Designing a minibinder against a DUF4440 domain-containing protein

An arginine, long and positively charged, stands among the largely nonpolar strand residues of one surface of this target, a DUF4440 domain-containing protein from Bacteroidota. Its partner here is a 70-residue minibinder. All structures and all statements about binding come from computation, and none from measurement.

Target sequence: MNKILLTLCISFTLTTTHSSAQDATKNELYKTIAHMDSVMFDAFNRQDLETLKLVFASNLEFYNDGGGLSGYEETISNFKKMFEANKTSGLRRELLPGTLEVYPVPGFGAIEVGKHKFIHTENGKEEVGLLKFIQTWRYENGKWQATRVISLGH

Starting binder: MIIVDVYIEEDKLSEEKKEELREMFKEIVEEYKEKGLIEDEIDLLFRVEYNGEEYLLMFDHVDDWLESIQ

In silico complex, binder last:
């Protein structure tokens, strides 16, 4: 009976250590999740709350940078308030090119990891926040929905 | 964020072995919390190699993953 070999490492998150000789299935998953990322954040950038309601799973966990976990209903309510406040500020999210990594989670869906920035106005001054992020995506009944959104803001 | 590398040498997992893996993942999370290396289980990712495939899992994905791999 073979033993399970455990390698215990403490490491920084690095984005490019996986084998680039991956099969076409991994490449198609990357394209799919990159597309879903675009769907979600293009909706965010357009202040399209109805699309966000469809992309977020009903059991969404939204981890805020300032601490705290929001479920689906609170997250939708918070975005509604934010969009109403942002009519003149133009809050936007941009994915940093080349930083996106996608990993399969068989039986569930996928995890994406990357860097993005948020551009917004606060007190009349434009601010840019650059963050690492993780998002989890569930595939169910032909649909991808985000189940976890994590901003790694220190 | 901490990544723990897990290499599984078996080419097939019995239900007994899957249970052993489930407990191993749980014990790692508990140990890292106890040592103060993480505060929340979402701070820990498992990078698993099994049958030439690489997976990235949070602890609450382990059950779905184990049920779905061949």
């Amino acid at each position: 009976m073979n033993k399970i070999l455990l390698t215990l490492c403490i490491s920084f998150t690095l984005t490019t250590t996986h084998s680039s000789a991956q099969d076409a299935t991994k490449n198609e998953l990357y394209k799919t999740i990159a597309h879903m990322d675009s769907v979600m954040f293009d909706a965010f950038n357009r202040q399209d709350l109805e699309t966000l309601k469809l992309v977020f799973a009903s059991n969404l966990e939204f981890y805020n940078d300032g601490g705290g976990l929001s479920g689906y209903e609170e997250t939708i309510s918070n975005f509604k308030k934010m969009f109403e406040a942002n009519k003149t500020s133009g809050l936007r999210r941009e994915l940093l090119p080349g930083t996106l990594e996608v990993y399969p989670v068989p039986g569930f869906g996928a995890i994406e990891v990357g860097k993005h920035k948020f551009i917004h106005t606060e007190n009349g001054k434009e601010e840019v926040g650059l963050l690492k992020f993780i998002q989890t995506w569930r595939y169910e009944n032909g649909k991808w929905q985000a189940t976890r959104v994590i901003s790694l803001g220190h | 964020m901490i990544i723990v590398d897990v290499y599984i040498e078996e080419d097939k997992l019995s239900e007994e072995k899957k249970e052993e893996l489930r407990e191993m993942f749980k014990e790692i999370v508990e140990e890292y919390k106890e040592k103060g290396l993480i505060e929340d289980e979402i701070d820990l990712l498992f990078r698993v190699e099994y049958n030439g495939e690489e997976y990235l899992l949070m602890f609450d994905h382990v059950d779905d993953w184990l049920e779905s791999i061949q």

Each round makes one swap in the binder and compares the result with the baseline, the best design so far. The first baseline is the starting binder, which has no reliably modelled position on the target.

1. What happens if we change glutamate 54 to glutamine, in the binder's third strand? Prediction: binding is essentially unchanged. The swap removes a negative charge while keeping the side chain's length. Neither version settles on the target, so there are no dependable contacts to compare, and the baseline stays.

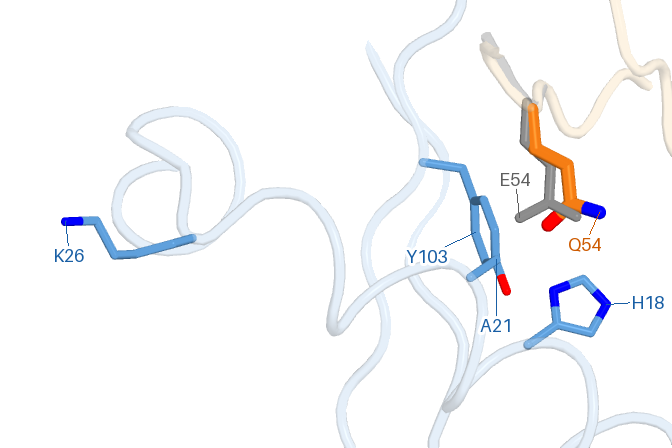
Glutamate 54 to glutamine near target His18, Ala21, Lys26 and Tyr103, with the old side chain gray, the new one orange and target residues blue, as in all close-ups. Dashes in these pictures mark polar contacts in a single prediction; the text follows the consensus of the predictions, so the two can differ.

2. How does glutamate 10 to leucine, in a binder loop, fare? Prediction: affinity is lower. A charged side chain that is comfortable in water becomes a greasy one, which generally pays off only if it can be buried. The binder's placement remains uncertain, and Glu10 is kept.

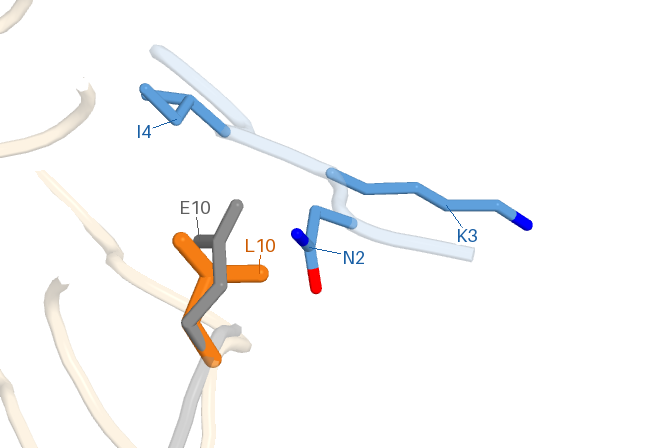
Glutamate 10 to leucine, with the old binder overlaid on the new pose and target Asn2, Lys3 and Ile4 drawn.

3. What about methionine 1 to arginine, at the binder's amino terminus? Prediction: binding is reduced. A flexible nonpolar side chain gives way to a positive one, but with no trustworthy docking before or after, we cannot trace the loss to a contact. Met1 stays.

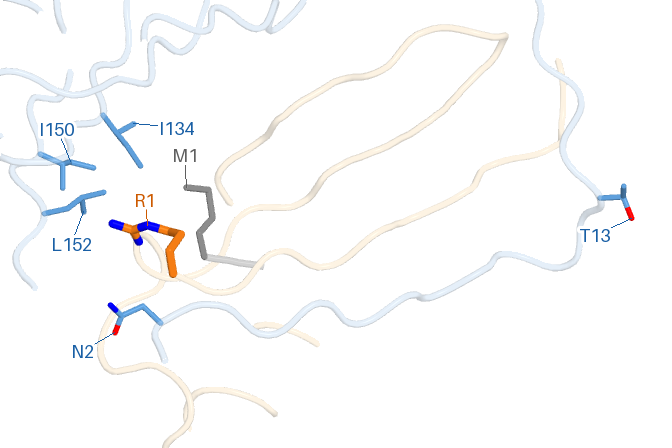
Methionine 1 to arginine, shown with target Asn2, Thr13, Ile134, Ile150 and Leu152.

4. Suppose we change leucine 56 to serine, in the third strand? Prediction: this variant has lower affinity. Serine is small and polar, and offers much less surface to bury than leucine. That may be the cost, although neither model locates the binder well enough to show it.

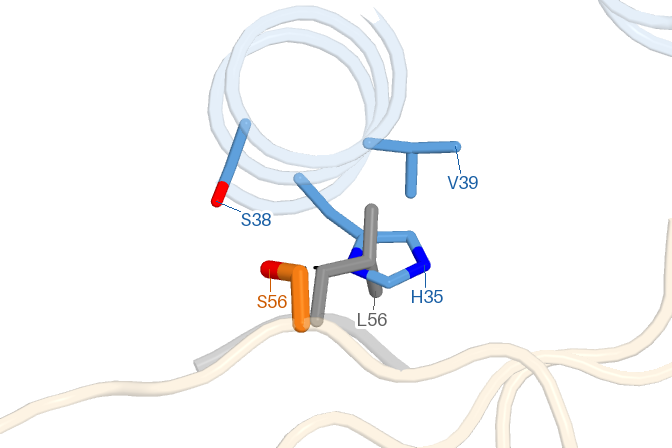
Leucine 56 to serine, with the old binder overlaid on the new pose and target His35, Ser38 and Val39 drawn.

5. What does glutamate 9 to isoleucine do in its loop? Prediction: it reduces binding. As at neighbouring position 10, trading an acid for a hydrophobic group fails to give the binder a definite seat. No contact explains the drop, and we keep the starting sequence.

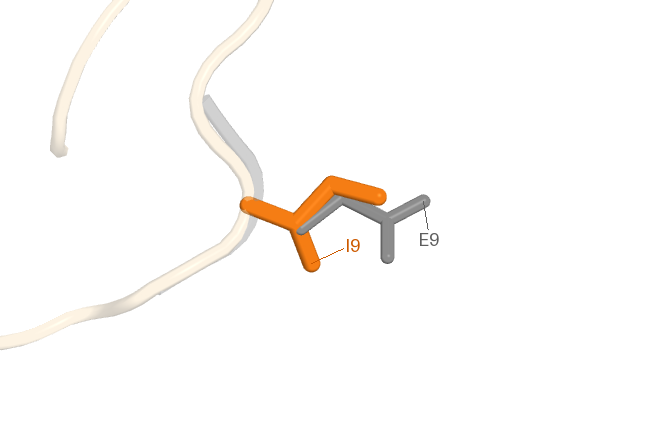
Glutamate 9 to isoleucine, with the old binder overlaid on the new pose and no target residue near enough to draw.

6. Back in the third strand, what comes of leucine 56 to tyrosine? Prediction: affinity is lower than the baseline's. The docking is still unresolved. Since a large aromatic and a small polar residue both do worse here, leucine's intermediate size and aliphatic shape may be what suits the position.

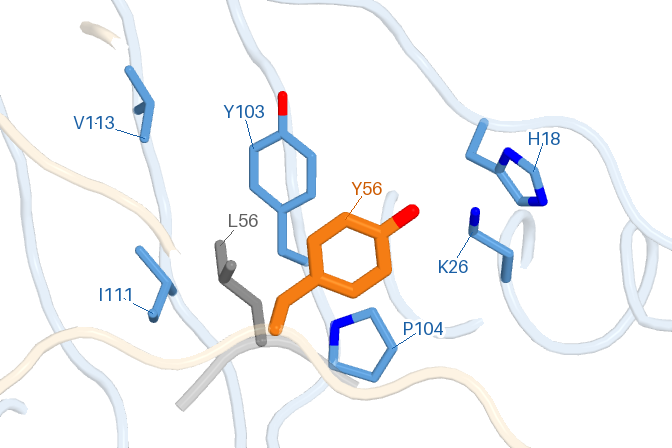
Leucine 56 to tyrosine, shown with target His18, Lys26, Tyr103, Pro104, Ile111 and Val113.

7. How does the first strand take tyrosine 7 to asparagine? Prediction: binding stays about level. Replacing the ring with a short amide makes little difference to a binder that has no well-defined interface either way. Tyr7 remains.

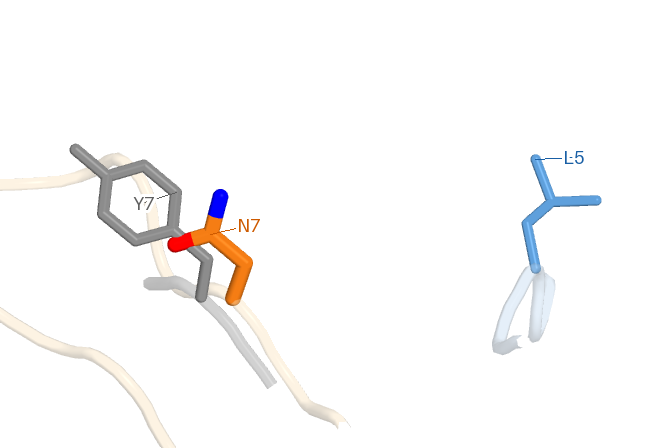
Tyrosine 7 to asparagine, shown with target Leu5.

8. And tyrosine 7 to tryptophan, at the same position? Prediction: binding is reduced. Shrinking this side chain is tolerated while enlarging it is not, which could mean that the double ring is hard to accommodate. The models are too uncertain to confirm that, and the baseline holds.

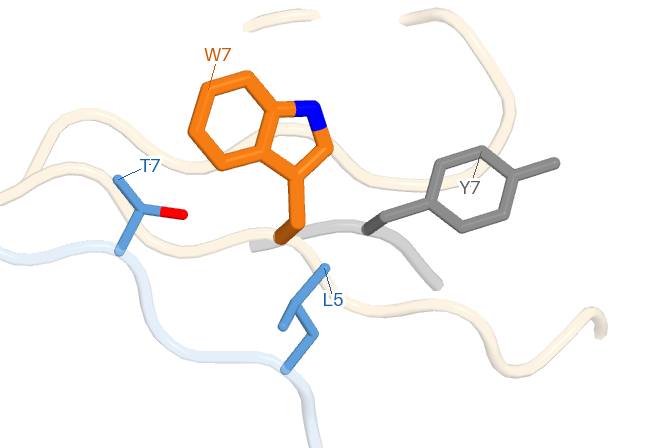
Tyrosine 7 to tryptophan, shown with target Leu5 and Thr7.

9. What follows from methionine 58 to phenylalanine, in the loop between the third strand and the second helix? Prediction: affinity is much higher. The binder now takes up a well-defined position, with Phe58 nestled against target Ile111, Ile134, Thr136, Arg148 and Ile150. The isoleucines offer a hydrophobic bed, and the arginine's long side chain can lie alongside a ring. Rigid, flat phenylalanine plausibly anchors the binder there in a way that flexible methionine cannot. This design becomes the baseline.

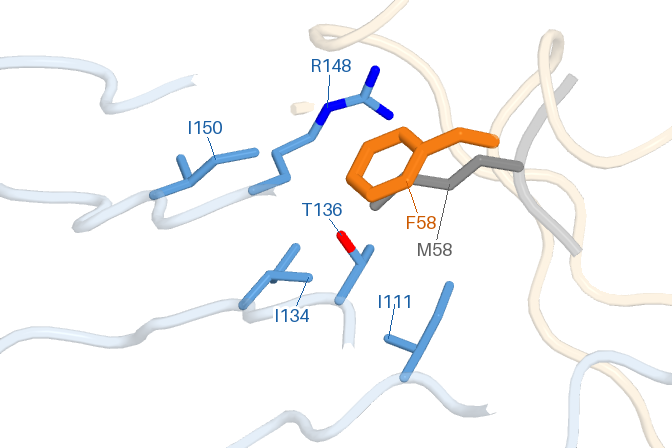
Methionine 58 to phenylalanine, shown with target Ile111, Ile134, Thr136, Arg148 and Ile150.

10. In the second helix, what is the effect of aspartate 64 to phenylalanine? Prediction: binding is improved. Asp64 rests against target Gly107, whereas Phe64 reaches both Gly107 and Phe108. Glycine leaves room for a ring, and the target's phenylalanine is a more natural neighbour for an aromatic than for an acid. The binder also repositions, and its Ser68 gains a hydrogen bond to the backbone of target Pro106, so the benefit may be shared. Phe64 joins Phe58 in the baseline.

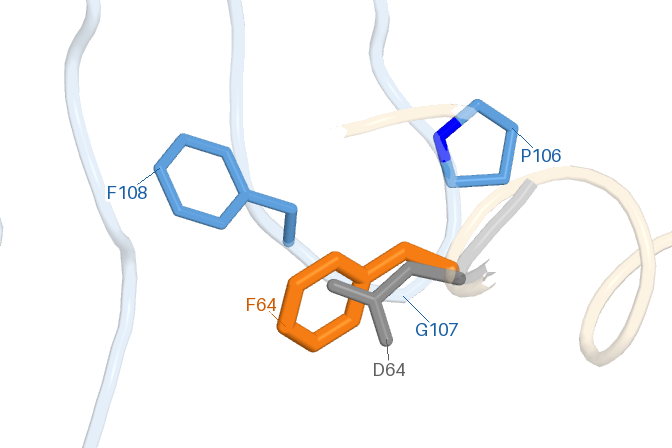
Aspartate 64 to phenylalanine, shown with target Pro106, Gly107 and Phe108.

11. What should we expect from aspartate 60 to glutamate, also in the second helix? Prediction: affinity is far lower. Asp60 forms a salt bridge with target Arg148, the same arginine that flanks the binder's Phe58. Glutamate keeps the charge and adds just one methylene, yet the complex loses its defined arrangement. The likely lesson is that this ion pair depends on reach as well as charge. Asp60 is retained.

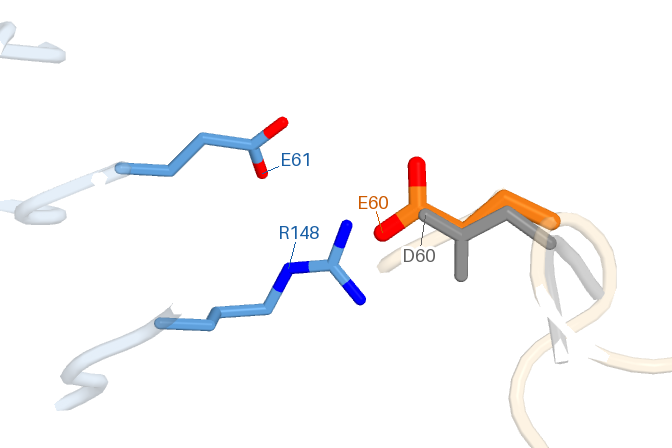
Aspartate 60 to glutamate, with the variant overlaid on the earlier pose and target Glu61 and Arg148 drawn.

12. One residue along, how does histidine 61 to threonine turn out? Prediction: binding is reduced. His61 spreads across target Val105, Phe108, Ile111 and Thr136, while Thr61 touches only Val105. The binder shifts, and its Phe58 loses touch with target Thr136. The histidine ring seems to fill a space beside the anchor that a short, branched side chain cannot span, so His61 stays.

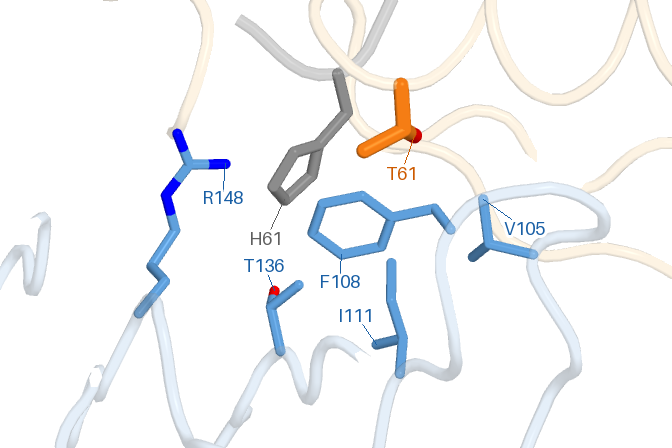
Histidine 61 to threonine, shown with target Val105, Phe108, Ile111, Thr136 and Arg148.

13. What do we get from glutamate 54 to aspartate, in the third strand? Prediction: a large reduction in binding. Glu54 lies against target Tyr103, and with Asp54 the binder can no longer be placed with confidence. Aspartate has less aliphatic chain to lay on a ring and is generally less at home in a strand. Length mattering more than charge would also fit the neutral result with glutamine, though that comes from a baseline with no settled interface. We keep Glu54.

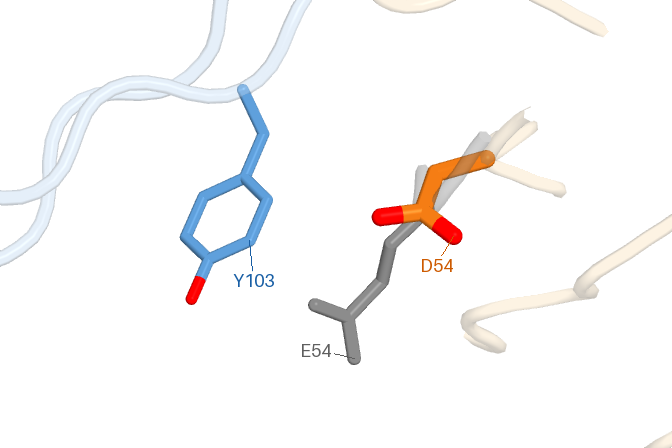
Glutamate 54 to aspartate, with the variant overlaid on the earlier pose and target Tyr103 drawn.

14. How does the second helix respond to tryptophan 65 to phenylalanine? Prediction: binding is greatly improved. Both rings sit against target Pro106, a common pairing for aromatics and proline. The binder moves, and its Glu53 even gives up a salt bridge with target Lys26, so the contacts alone do not account for the gain. Perhaps the smaller ring lets the helix seat more comfortably on the target's loop. Phe65 is carried forward with Phe58 and Phe64.

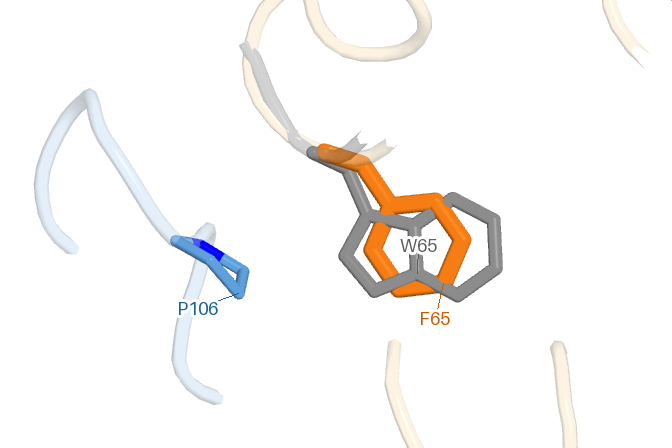
Tryptophan 65 to phenylalanine, with the old binder overlaid on the new pose and target Pro106 drawn.

15. What is the result of leucine 56 to proline, in the third strand? Prediction: affinity is lower. Pro56 still meets target Tyr103, as Leu56 does, but the binder shifts: its Glu54 comes away from Tyr103, and its Met1 picks up target Ile134. Proline lacks a backbone amide hydrogen and may distort the strand. Together with serine and tyrosine, it suggests that leucine supplies both a suitable size and a strand-friendly backbone. The baseline is unaltered.

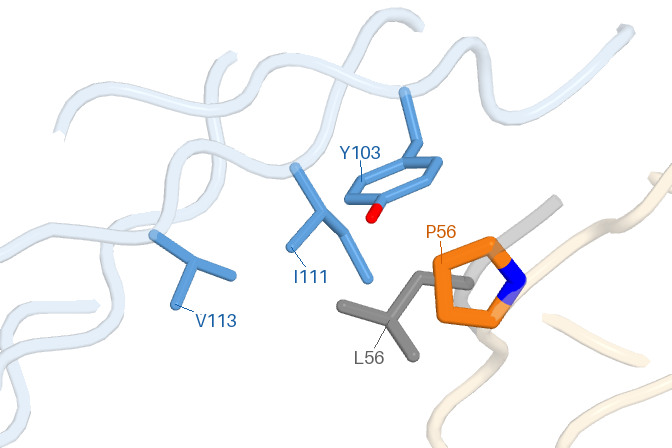
Leucine 56 to proline, shown with target Tyr103, Ile111 and Val113.

16. Near the binder's carboxyl terminus, what does isoleucine 69 to methionine bring? Prediction: affinity is about the same. Ile69 only grazes target Pro106, whereas the longer Met69 makes fuller contact, and the salt bridge between binder Glu53 and target Lys26 returns. Added contacts need not add predicted affinity, and these may be too peripheral to count. Ile69 stays.

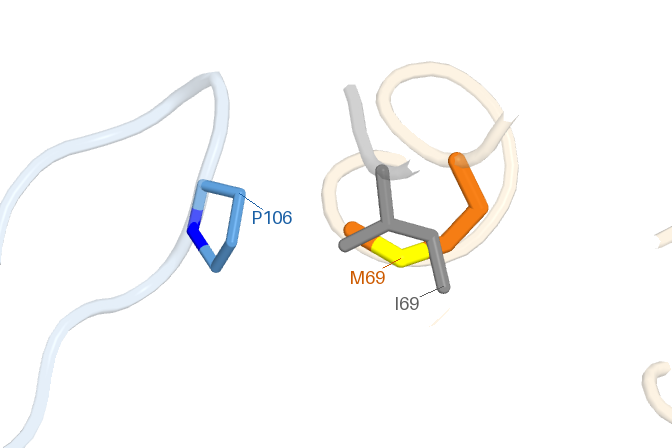
Isoleucine 69 to methionine, shown with target Pro106.

The best design is the one from round 14, combining methionine 58, aspartate 64 and tryptophan 65 each changed to phenylalanine. Its predicted affinity is far higher than the starting binder's, and its interface is modelled with confidence.

Final binder: MIIVDVYIEEDKLSEEKKEELREMFKEIVEEYKEKGLIEDEIDLLFRVEYNGEEYLLFFDHVDFFLESIQ

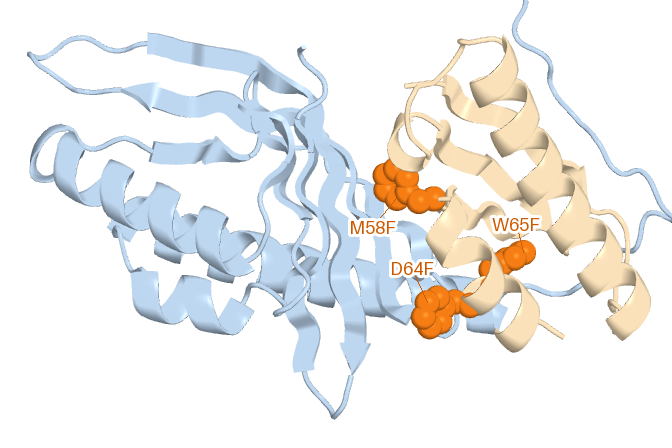
The whole final complex, with the target pale blue, the binder pale orange and the side chains that differ from the start as orange spheres.

So what does this target want from a binder? The predictions favor a phenylalanine at binder position 58, set against target Ile111, Ile134, Thr136, Arg148 and Ile150. Beside it they favor a short acid, Asp60, paired with Arg148, and a ring, His61, reaching across Val105, Phe108, Ile111 and Thr136. Along the target loop from Pro106 to Phe108, they favor phenylalanine at binder positions 64 and 65, with Ser68 hydrogen bonding to the backbone of Pro106 and Gly107.

The binder's third strand covers target Tyr103 to Pro106, and here the predictions favor keeping a long side chain at 54 and leucine at 56. Binder Tyr55 and Leu57 also contribute contacts, and Glu53 hydrogen bonds to target Gln22, but these positions are untested.

The predictions disfavor lengthening the acid at 60, shortening the one at 54, putting threonine at 61, and putting serine, tyrosine or proline at 56. They also disfavor arginine at 1, tryptophan at 7 and the hydrophobic swaps at 9 and 10, though only in a binder not yet anchored. Above all, they favor side chains sized to their place, since neither matching charge nor extra bulk is enough.